# Side-chain replacements in an antibody Fv modelled against holo-ACP synthase

Target, holo-ACP synthase from *Faecalibaculum rodentium*: MIEGTGCDLVRISRIDRYLDQLETRILSQADRRLAAGFSRKRRLEFAAGRFALKESLVKAFHGTRTAGSFLIETGESGQPVVVGERLRISCSVSHDGEYAMAWVVVES

Starting Fv: VH: QVQLQQSGAELVKPGASVKISCKASGYTFTDYHMNWVKQRPGKGLEWIGQIDPERGNTNYNGKFKGKATLTADKSSSTAYMQFSSLTSEDSAVYFCARLDISSGSGMDYWGQGTTLTVSS VL: DIQMTQTTSSLSASLGDRVSISCRASQDLSEYLNWYQQKPDGTVKLLIHYAFFLESGVPSRFSGSGFGTDYSLTITNLEQEDIATYFCQQAFIFPFTFGAGTKLEIK

The predicted pose of the binder on its target:
Amino acid sequence: MIEGTGCDLVRISRIDRYLDQLETRILSQADRRLAAGFSRKRRLEFAAGRFALKESLVKAFHGTRTAGSFLIETGESGQPVVVGERLRISCSVSHDGEYAMAWVVVES
Amino acid sequence: QVQLQQSGAELVKPGASVKISCKASGYTFTDYHMNWVKQRPGKGLEWIGQIDPERGNTNYNGKFKGKATLTADKSSSTAYMQFSSLTSEDSAVYFCARLDISSGSGMDYWGQGTTLTVSS
Amino acid sequence: DIQMTQTTSSLSASLGDRVSISCRASQDLSEYLNWYQQKPDGTVKLLIHYAFFLESGVPSRFSGSGFGTDYSLTITNLEQEDIATYFCQQAFIFPFTFGAGTKLEIK
Repeated sequence: MIEGTGCDLVRISRIDRYLDQLETRILSQADRRLAAGFSRKRRLEFAAGRFALKESLVKAFHGTRTAGSFLIETGESGQPVVVGERLRISCSVSHDGEYAMAWVVVES
Repeated sequence: QVQLQQSGAELVKPGASVKISCKASGYTFTDYHMNWVKQRPGKGLEWIGQIDPERGNTNYNGKFKGKATLTADKSSSTAYMQFSSLTSEDSAVYFCARLDISSGSGMDYWGQGTTLTVSS
Repeated sequence: DIQMTQTTSSLSASLGDRVSISCRASQDLSEYLNWYQQKPDGTVKLLIHYAFFLESGVPSRFSGSGFGTDYSLTITNLEQEDIATYFCQQAFIFPFTFGAGTKLEIK
């Protein structure tokens, strides 16, 4: 049963100005190590996607949780995985030039 | 233009109840949570709670649970906060504020405030 | 509950000055920290969310900085309209909590 869905669209330039500061706070330690091999453009897209995903999660939980309460990691295939949750959470992130987008489905 | 219009000042006696309204215009009422904030002189700001007007869900600061009741009327785009068993400690200015539930959770538009005076 | 501390309750400065207002949280907020301006007439305006992001229509002379538990709001080229009380607020966990405010006066 679907308990909630959420999506969010983030203008990547919004993150660019603060990338160095925000990258260490948006990304897990493992994700930061992964991103260390990325170009600046790809690091920016990766961080913006994680930011959009946190906002999508808040929407999918109808604002009953804050964005800071979610832990996101990278799965074996490079996909985002929300960890430590009782409900099944499926998510995806995409980007196209100016924007990063995230989508979340929460199922019981 | 986003606007939150609150009901007028209230002067009430201890033990009474009061209901403060907050009428929203200029946006889709059910797309944002409505928050309520208390301000006493010299005491700063206290978050009372929030309501999701779409679903009726509420989340209260434990300090105000049982004291404040938040409701919303979709058809009139109006949020309400009702206090019961008023005391002098409840004398304050009360604000409604619209909350974007996105990351950061900022209260981006505030009502003008409603002064509540509880006096014998 | 997360306690928010603004140790400076009031601050005096001259037009054109640069001022910074500090805010400290009792635990790491992961930058879920907002800044509000309350004018003398009581009106409240969101200036900054997520520690850094300037709200639409807010002058670029306002900026936010900090991480973890320590945050600052900086106002450059101070103008008469900046007379207000400034509050920080954490949005990391419920219940949301505010600092006690810093009143800015222009001498």

The site comprised helical surfaces around target Tyr18, Arg25 and Phe51 to Lys59, together with the His62 to Thr66 loop and the following helix. VH faced Glu55, Lys59 and the start of the loop. VL covered Arg25, the Thr66 to Gly68 stretch and a hydrophobic patch formed by Tyr18, Leu22 and Phe51.

Binder residues are labelled VH or VL, and numbering is sequential along each chain. All structures and binding outcomes described here were computed, and none was measured. Each mutant was built from and compared with the template, the best design up to that point.

## 1. VL Ser30 to Glu

The VL Ser30 to Glu mutant showed much better predicted binding and became the template. In CDR-L1, serine had only grazed target Arg25. The longer, acidic glutamate lay against Arg25 and formed a salt bridge with Lys54, which probably suited this basic region. VH contacts also shifted, adding two partners for target Thr64, VH Asn57 and Asn59.

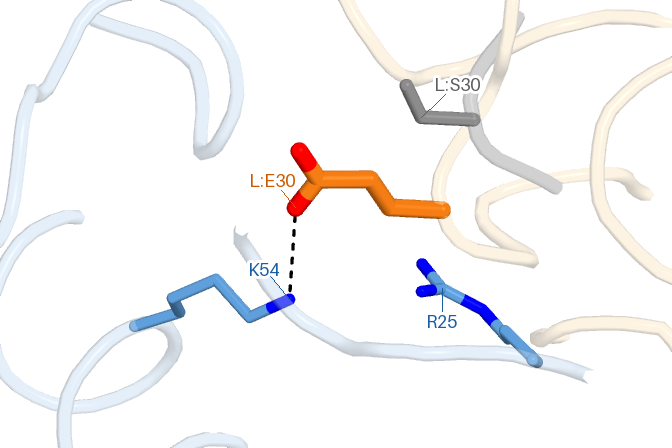
VL Ser30 (gray) to Glu (orange), with target Arg25 and Lys54 (blue). In every panel, a dashed line is a polar contact in that particular model; only those that persist from model to model count as bonds in the text.

## 2. VL Tyr32 to Arg

Replacing VL Tyr32 with Arg was expected to weaken binding greatly, and the template was kept. This CDR-L1 tyrosine had rested on target Lys54 and Ala67 and hydrogen-bonded to Glu55. The mutant adopted a different pose, in which arginine paired with target Glu85 but lay near the like charge of Arg65.

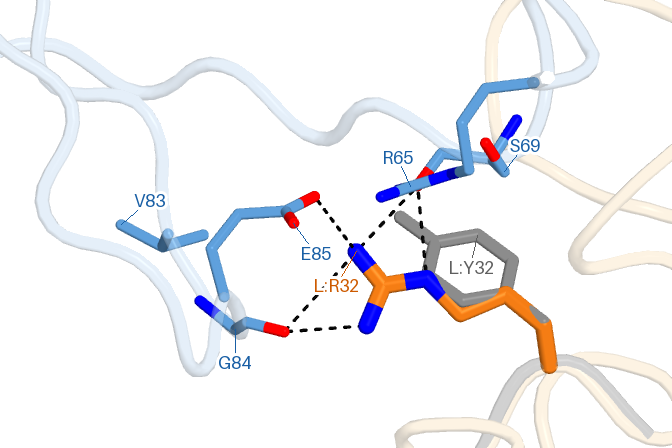
VL Tyr32 to Arg, with the old binder superposed on the new pose near target Arg65, Ser69, Gly84 and Glu85.

## 3. VL Phe53 to Tyr

With VL Phe53 to Tyr, computed affinity fell far below that of the template, which was retained. The CDR-L2 phenylalanine had contacted target Arg14, Tyr18 and Phe51. The added hydroxyl may have been hard to accommodate there, but no reliable pose emerged to confirm this.

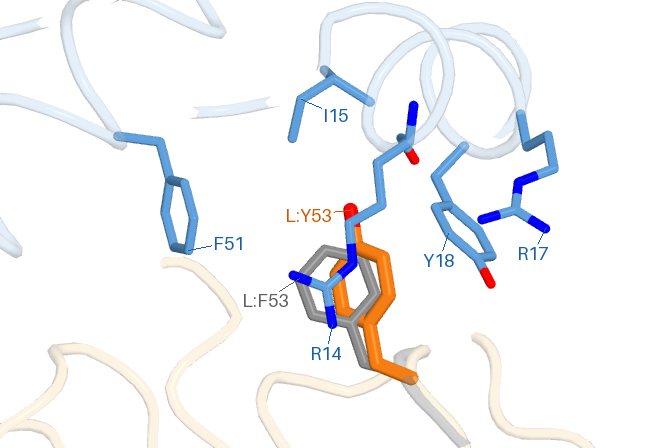
VL Phe53 to Tyr, overlaid on the template pose near target Arg14, Tyr18 and Phe51.

## 4. VL Phe53 to Ser

Modelling suggested that, upon replacement of VL Phe53 with Ser, the binder lost much of its affinity. The mutant could not be placed with confidence and was discarded. Serine presumably offered too little surface to cover target Tyr18 and Phe51 as the ring had.

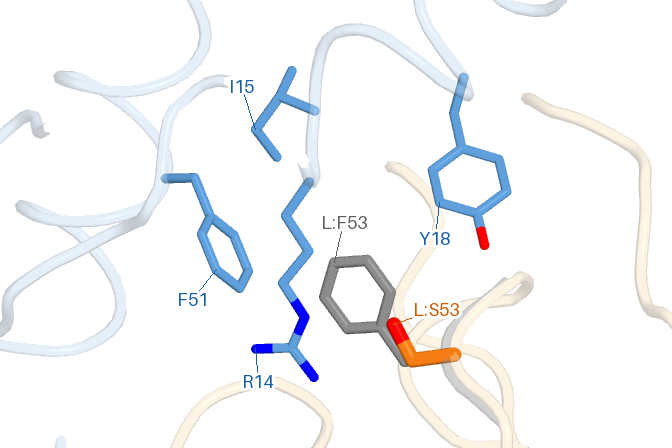
VL Phe53 to Ser, overlaid on the template pose near target Arg14, Tyr18 and Phe51.

## 5. VL Phe53 to Gln

VL Phe53 to Gln appeared to hurt predicted binding severely and was not kept. The pose was again uncertain. Although longer than serine, glutamine was probably too polar to stand in for a ring against the target's aromatic residues.

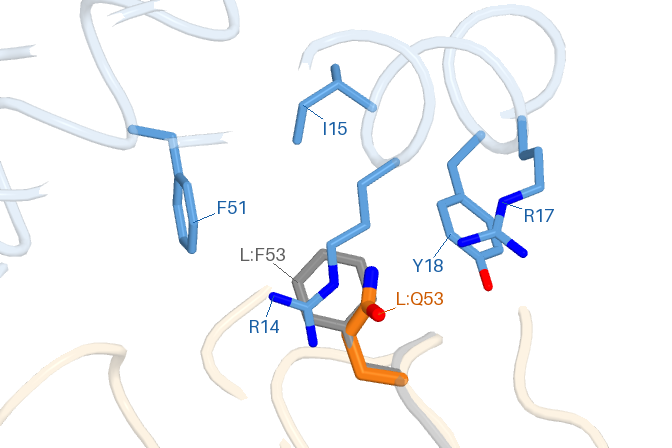
VL Phe53 to Gln, overlaid on the template pose near target Arg14, Tyr18 and Phe51.

## 6. VH Ser103 to Ile

The VH Ser103 to Ile mutant showed poorer predicted binding and was dropped. Both residues made only marginal contact with target Glu55 from CDR-H3, so the extra bulk added no packing. Elsewhere, VL Tyr32 lost contact with target Lys54 and VL Phe53 with target Phe51, suggesting an indirect cost.

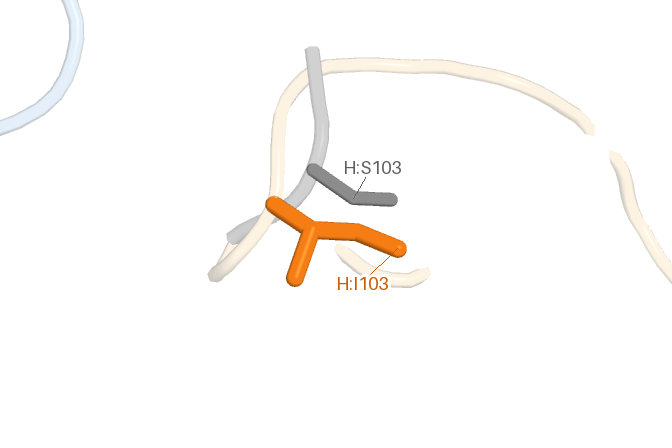
VH Ser103 to Ile, with no target residue near enough to be drawn.

## 7. VL Phe53 to Trp, Ile93 to Val and Phe94 to Met

Together, VL Phe53 to Trp, Ile93 to Val and Phe94 to Met were expected to leave binding about unchanged, and the template stood. Tryptophan lay against target Arg14, Ile15 and Phe51 and hydrogen-bonded to the Arg14 backbone. In CDR-L3, valine preserved the contact with target Gly68, and methionine that with Thr66. Keeping all three positions hydrophobic may have sufficed, although opposing effects could have cancelled.

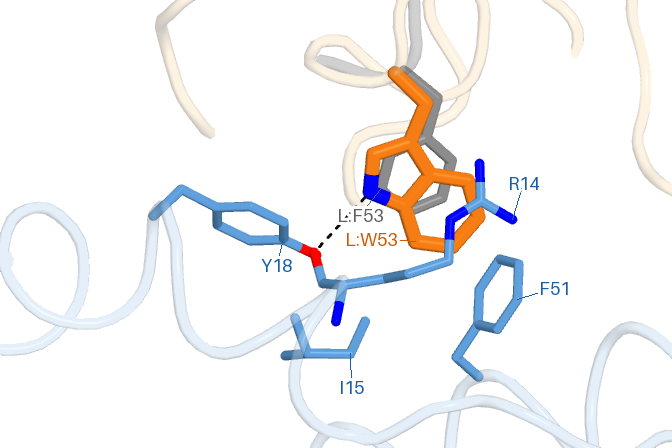
VL Phe53 to Trp, with target Arg14, Ile15, Tyr18 and Phe51.

## 8. VH Arg55 to Gly, VL Glu30 to Arg and VL Phe96 to Leu

For the mutant combining VH Arg55 to Gly, VL Glu30 to Arg and VL Phe96 to Leu, computed affinity decreased sharply. It gave no dependable pose and was rejected. The original residues had contacted target His62, Lys54 and Thr66, respectively. Reversing the charge beside Lys54 and Arg25 was a plausible cause, but was not tested alone.

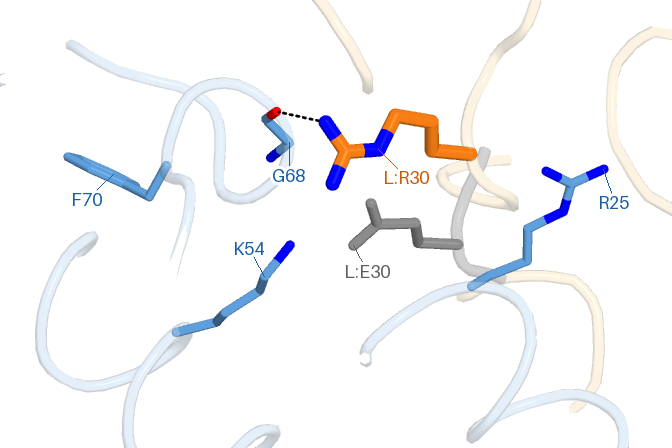
VL Glu30 to Arg, with target Arg25, Lys54, Gly68 and Phe70.

## 9. VH Gln50 to Asn, VH Arg55 to His and VL Phe52 to Ile

Modelling of VH Gln50 to Asn, VH Arg55 to His and VL Phe52 to Ile indicated a large loss of affinity, and none was kept. The two CDR-H2 residues had engaged the target Gly63 backbone and His62, while VL Phe52 had covered target Tyr18, Gln21 and Leu22. Shorter side chains may have failed to reach these partners, but the mutant's pose was unresolved.

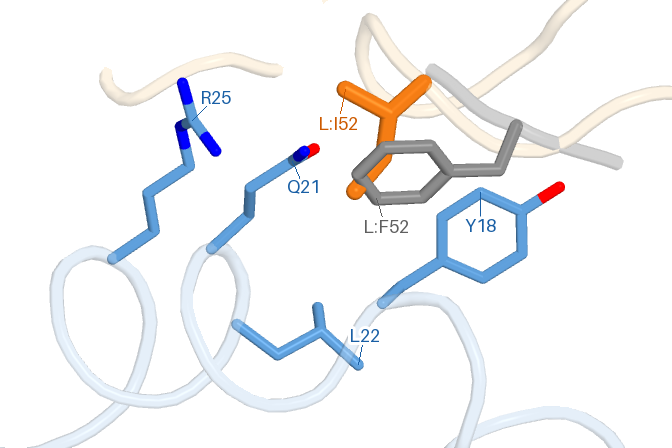
VL Phe52 to Ile, with target Tyr18, Gln21, Leu22 and Arg25.

## 10. VL Phe94 to Leu

VL Phe94 to Leu seemed to impair modelled binding greatly and was discarded. Leucine still contacted target Thr66, so local packing did not explain the result. Contacts lost elsewhere included VH Asn57 with target Thr64 and the VH Gly104 backbone with target Glu55.

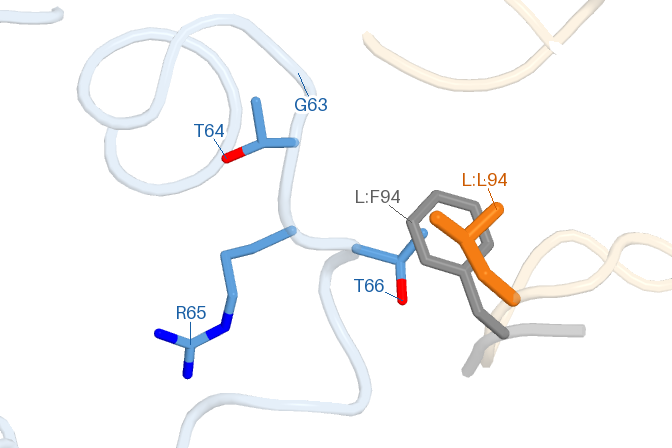
VL Phe94 to Leu, with target Gly63 through Thr66.

## 11. VH His33 to Asn, VL Glu30 to Ser and VL Glu31 to Asp

The mutant carrying VH His33 to Asn, VL Glu30 to Ser and VL Glu31 to Asp showed far poorer predicted binding and was not adopted. In CDR-H1, asparagine kept the hydrogen bond to the target His62 backbone but lost contact with Gly63. The VL replacements removed the salt bridges to target Lys54 and Arg25, respectively. Given the first mutant, reverting VL Glu30 probably accounted for much of the decline.

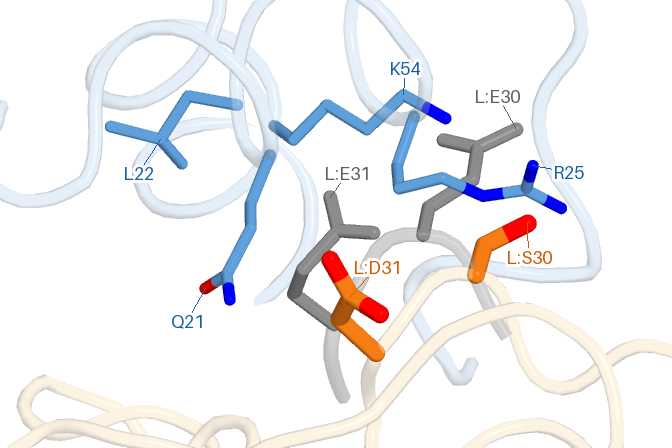
VL Glu31 to Asp and Glu30 to Ser, with target Gln21, Leu22, Arg25 and Lys54.

## 12. VH His33 to Asn, Ile101 to Tyr and Gly104 to Ser

VH His33 to Asn, Ile101 to Tyr and Gly104 to Ser were jointly expected to strengthen binding, and all three entered the template. In CDR-H3, tyrosine kept isoleucine's contacts with target Lys59 and Gly63 and also reached His62. Asparagine preserved the bond to the His62 backbone, whereas serine lost glycine's backbone bond to Glu55 and made no consistent contact. The ring's broader coverage may have helped, but its contribution was not isolated.

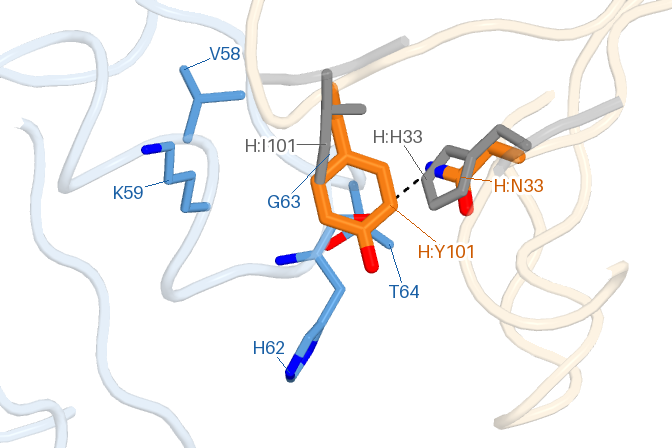
VH Ile101 to Tyr and His33 to Asn, with target Val58, Lys59, His62, Gly63 and Thr64.

## 13. VL Ile93 to Ser

With VL Ile93 to Ser, computed affinity decreased relative to the template, which was retained. Isoleucine had rested on target Gly68, while serine merely brushed Thr66. New hydrogen bonds from VH Ser104 to target Glu55 apparently did not make up for the lost nonpolar contact.

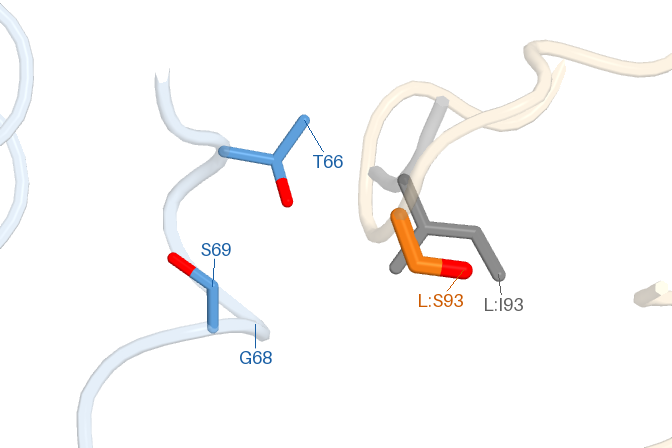
VL Ile93 to Ser, with target Thr66, Gly68 and Ser69.

## 14. VL Glu31 to Gly

Modelling suggested that, upon replacement of VL Glu31 with Gly, the binder gained affinity, and this mutant became the template. Glutamate had contacted target Leu22 and formed a salt bridge with Arg25. Glycine instead made a main-chain hydrogen bond to the Arg25 backbone, perhaps because removing the side chain allowed a closer approach. VL Asp28 switched its salt bridge from target Arg25 to Arg32, VL Tyr50 reached target Ile26, and VL Phe53 lost contact with target Tyr18.

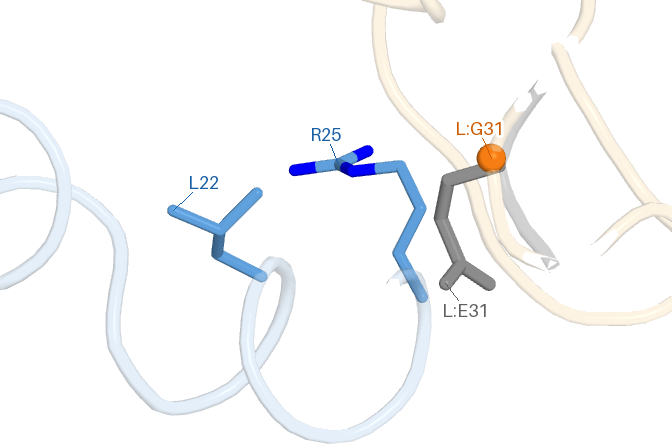
VL Glu31 to Gly, with target Leu22 and Arg25.

## 15. VH Ser105 to Glu, VL Phe52 to Pro and VL Phe92 to Tyr

Combining VH Ser105 to Glu, VL Phe52 to Pro and VL Phe92 to Tyr appeared to hurt predicted binding, so the template stood. Glutamate made fuller contact with target Val58 than serine had, but brought negative charge near Glu55. Proline kept contact with target Tyr18 while giving up Leu22 and Arg25, and the VL Gly31 backbone bond disappeared. Tyrosine preserved the interactions with target Thr66 and Gly68, making the other two replacements the likelier causes.

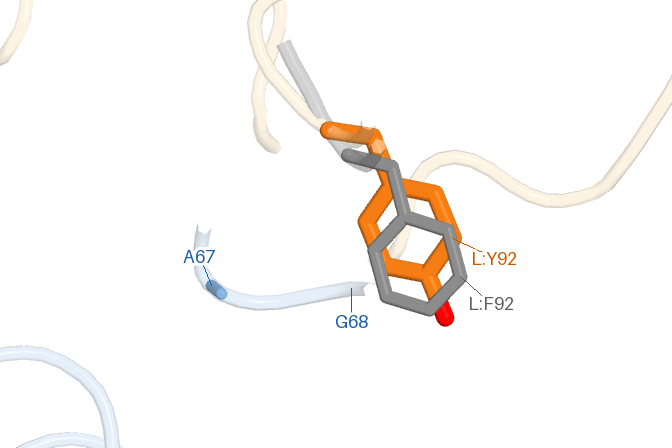
VL Phe92 to Tyr, with target Ala67 and Gly68.

## 16. VH Tyr101 to Phe

The VH Tyr101 to Phe mutant showed essentially unchanged predicted binding, and tyrosine was kept. Phenylalanine still covered target His62 and Gly63, though not Lys59, suggesting that the hydroxyl contributed little.

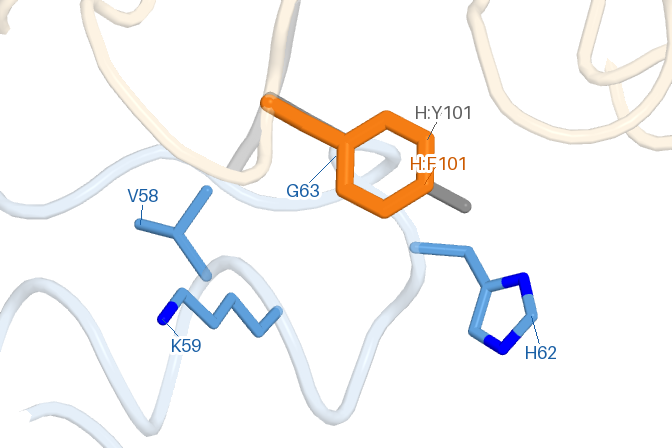
VH Tyr101 to Phe, with target Val58, Lys59, His62 and Gly63.

## Final design and preferences of the site

The best design was mutant 14, which was predicted to bind far better than the starting Fv. It carried VH His33 to Asn, Ile101 to Tyr and Gly104 to Ser, with VL Ser30 to Glu and Glu31 to Gly.

Final Fv: VH: QVQLQQSGAELVKPGASVKISCKASGYTFTDYNMNWVKQRPGKGLEWIGQIDPERGNTNYNGKFKGKATLTADKSSSTAYMQFSSLTSEDSAVYFCARLDYSSSSGMDYWGQGTTLTVSS VL: DIQMTQTTSSLSASLGDRVSISCRASQDLEGYLNWYQQKPDGTVKLLIHYAFFLESGVPSRFSGSGFGTDYSLTITNLEQEDIATYFCQQAFIFPFTFGAGTKLEIK

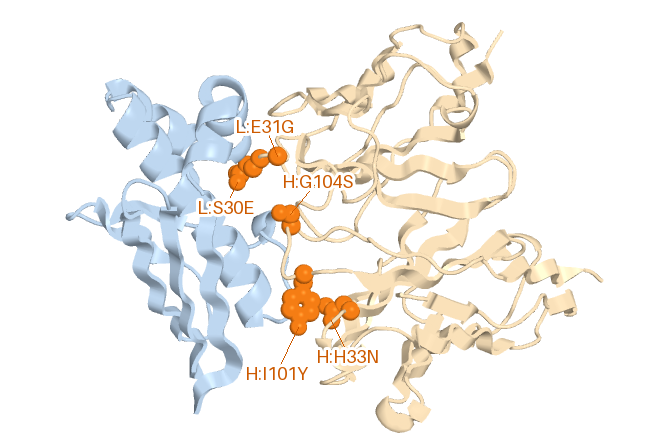
The final complex, with the target pale blue, the binder pale orange and side chains that differ from the start as orange spheres.

In CDR-L1, the predictions favored an acidic residue at VL 30 that reached target Lys54, glycine at VL 31 against the Arg25 backbone, and tyrosine at VL 32 bonded to Glu55. They favored aromatic residues at VL 50 and 52 over the hydrophobic patch. At VL 53 they preferred phenylalanine, or possibly tryptophan, although this position was not among the final design's steady contacts.

Along the target's His62 to Gly68 stretch, the favored design placed an aromatic ring at VH 101, hydrogen-bonding side chains at VH 33, 50, 55 and 59, and hydrophobic residues at VL 92, 93, 94 and 96. In the final model, VH Ser104 also bonded to target Glu55.

The predictions disfavored arginine at VL 32, tyrosine, serine or glutamine at VL 53, serine at VL 93, leucine at VL 94 and isoleucine at VH 103. On the weaker evidence of combined replacements, they also argued against positive charge at VL 30, negative charge at VH 105 and loss of the aromatic ring at VL 52.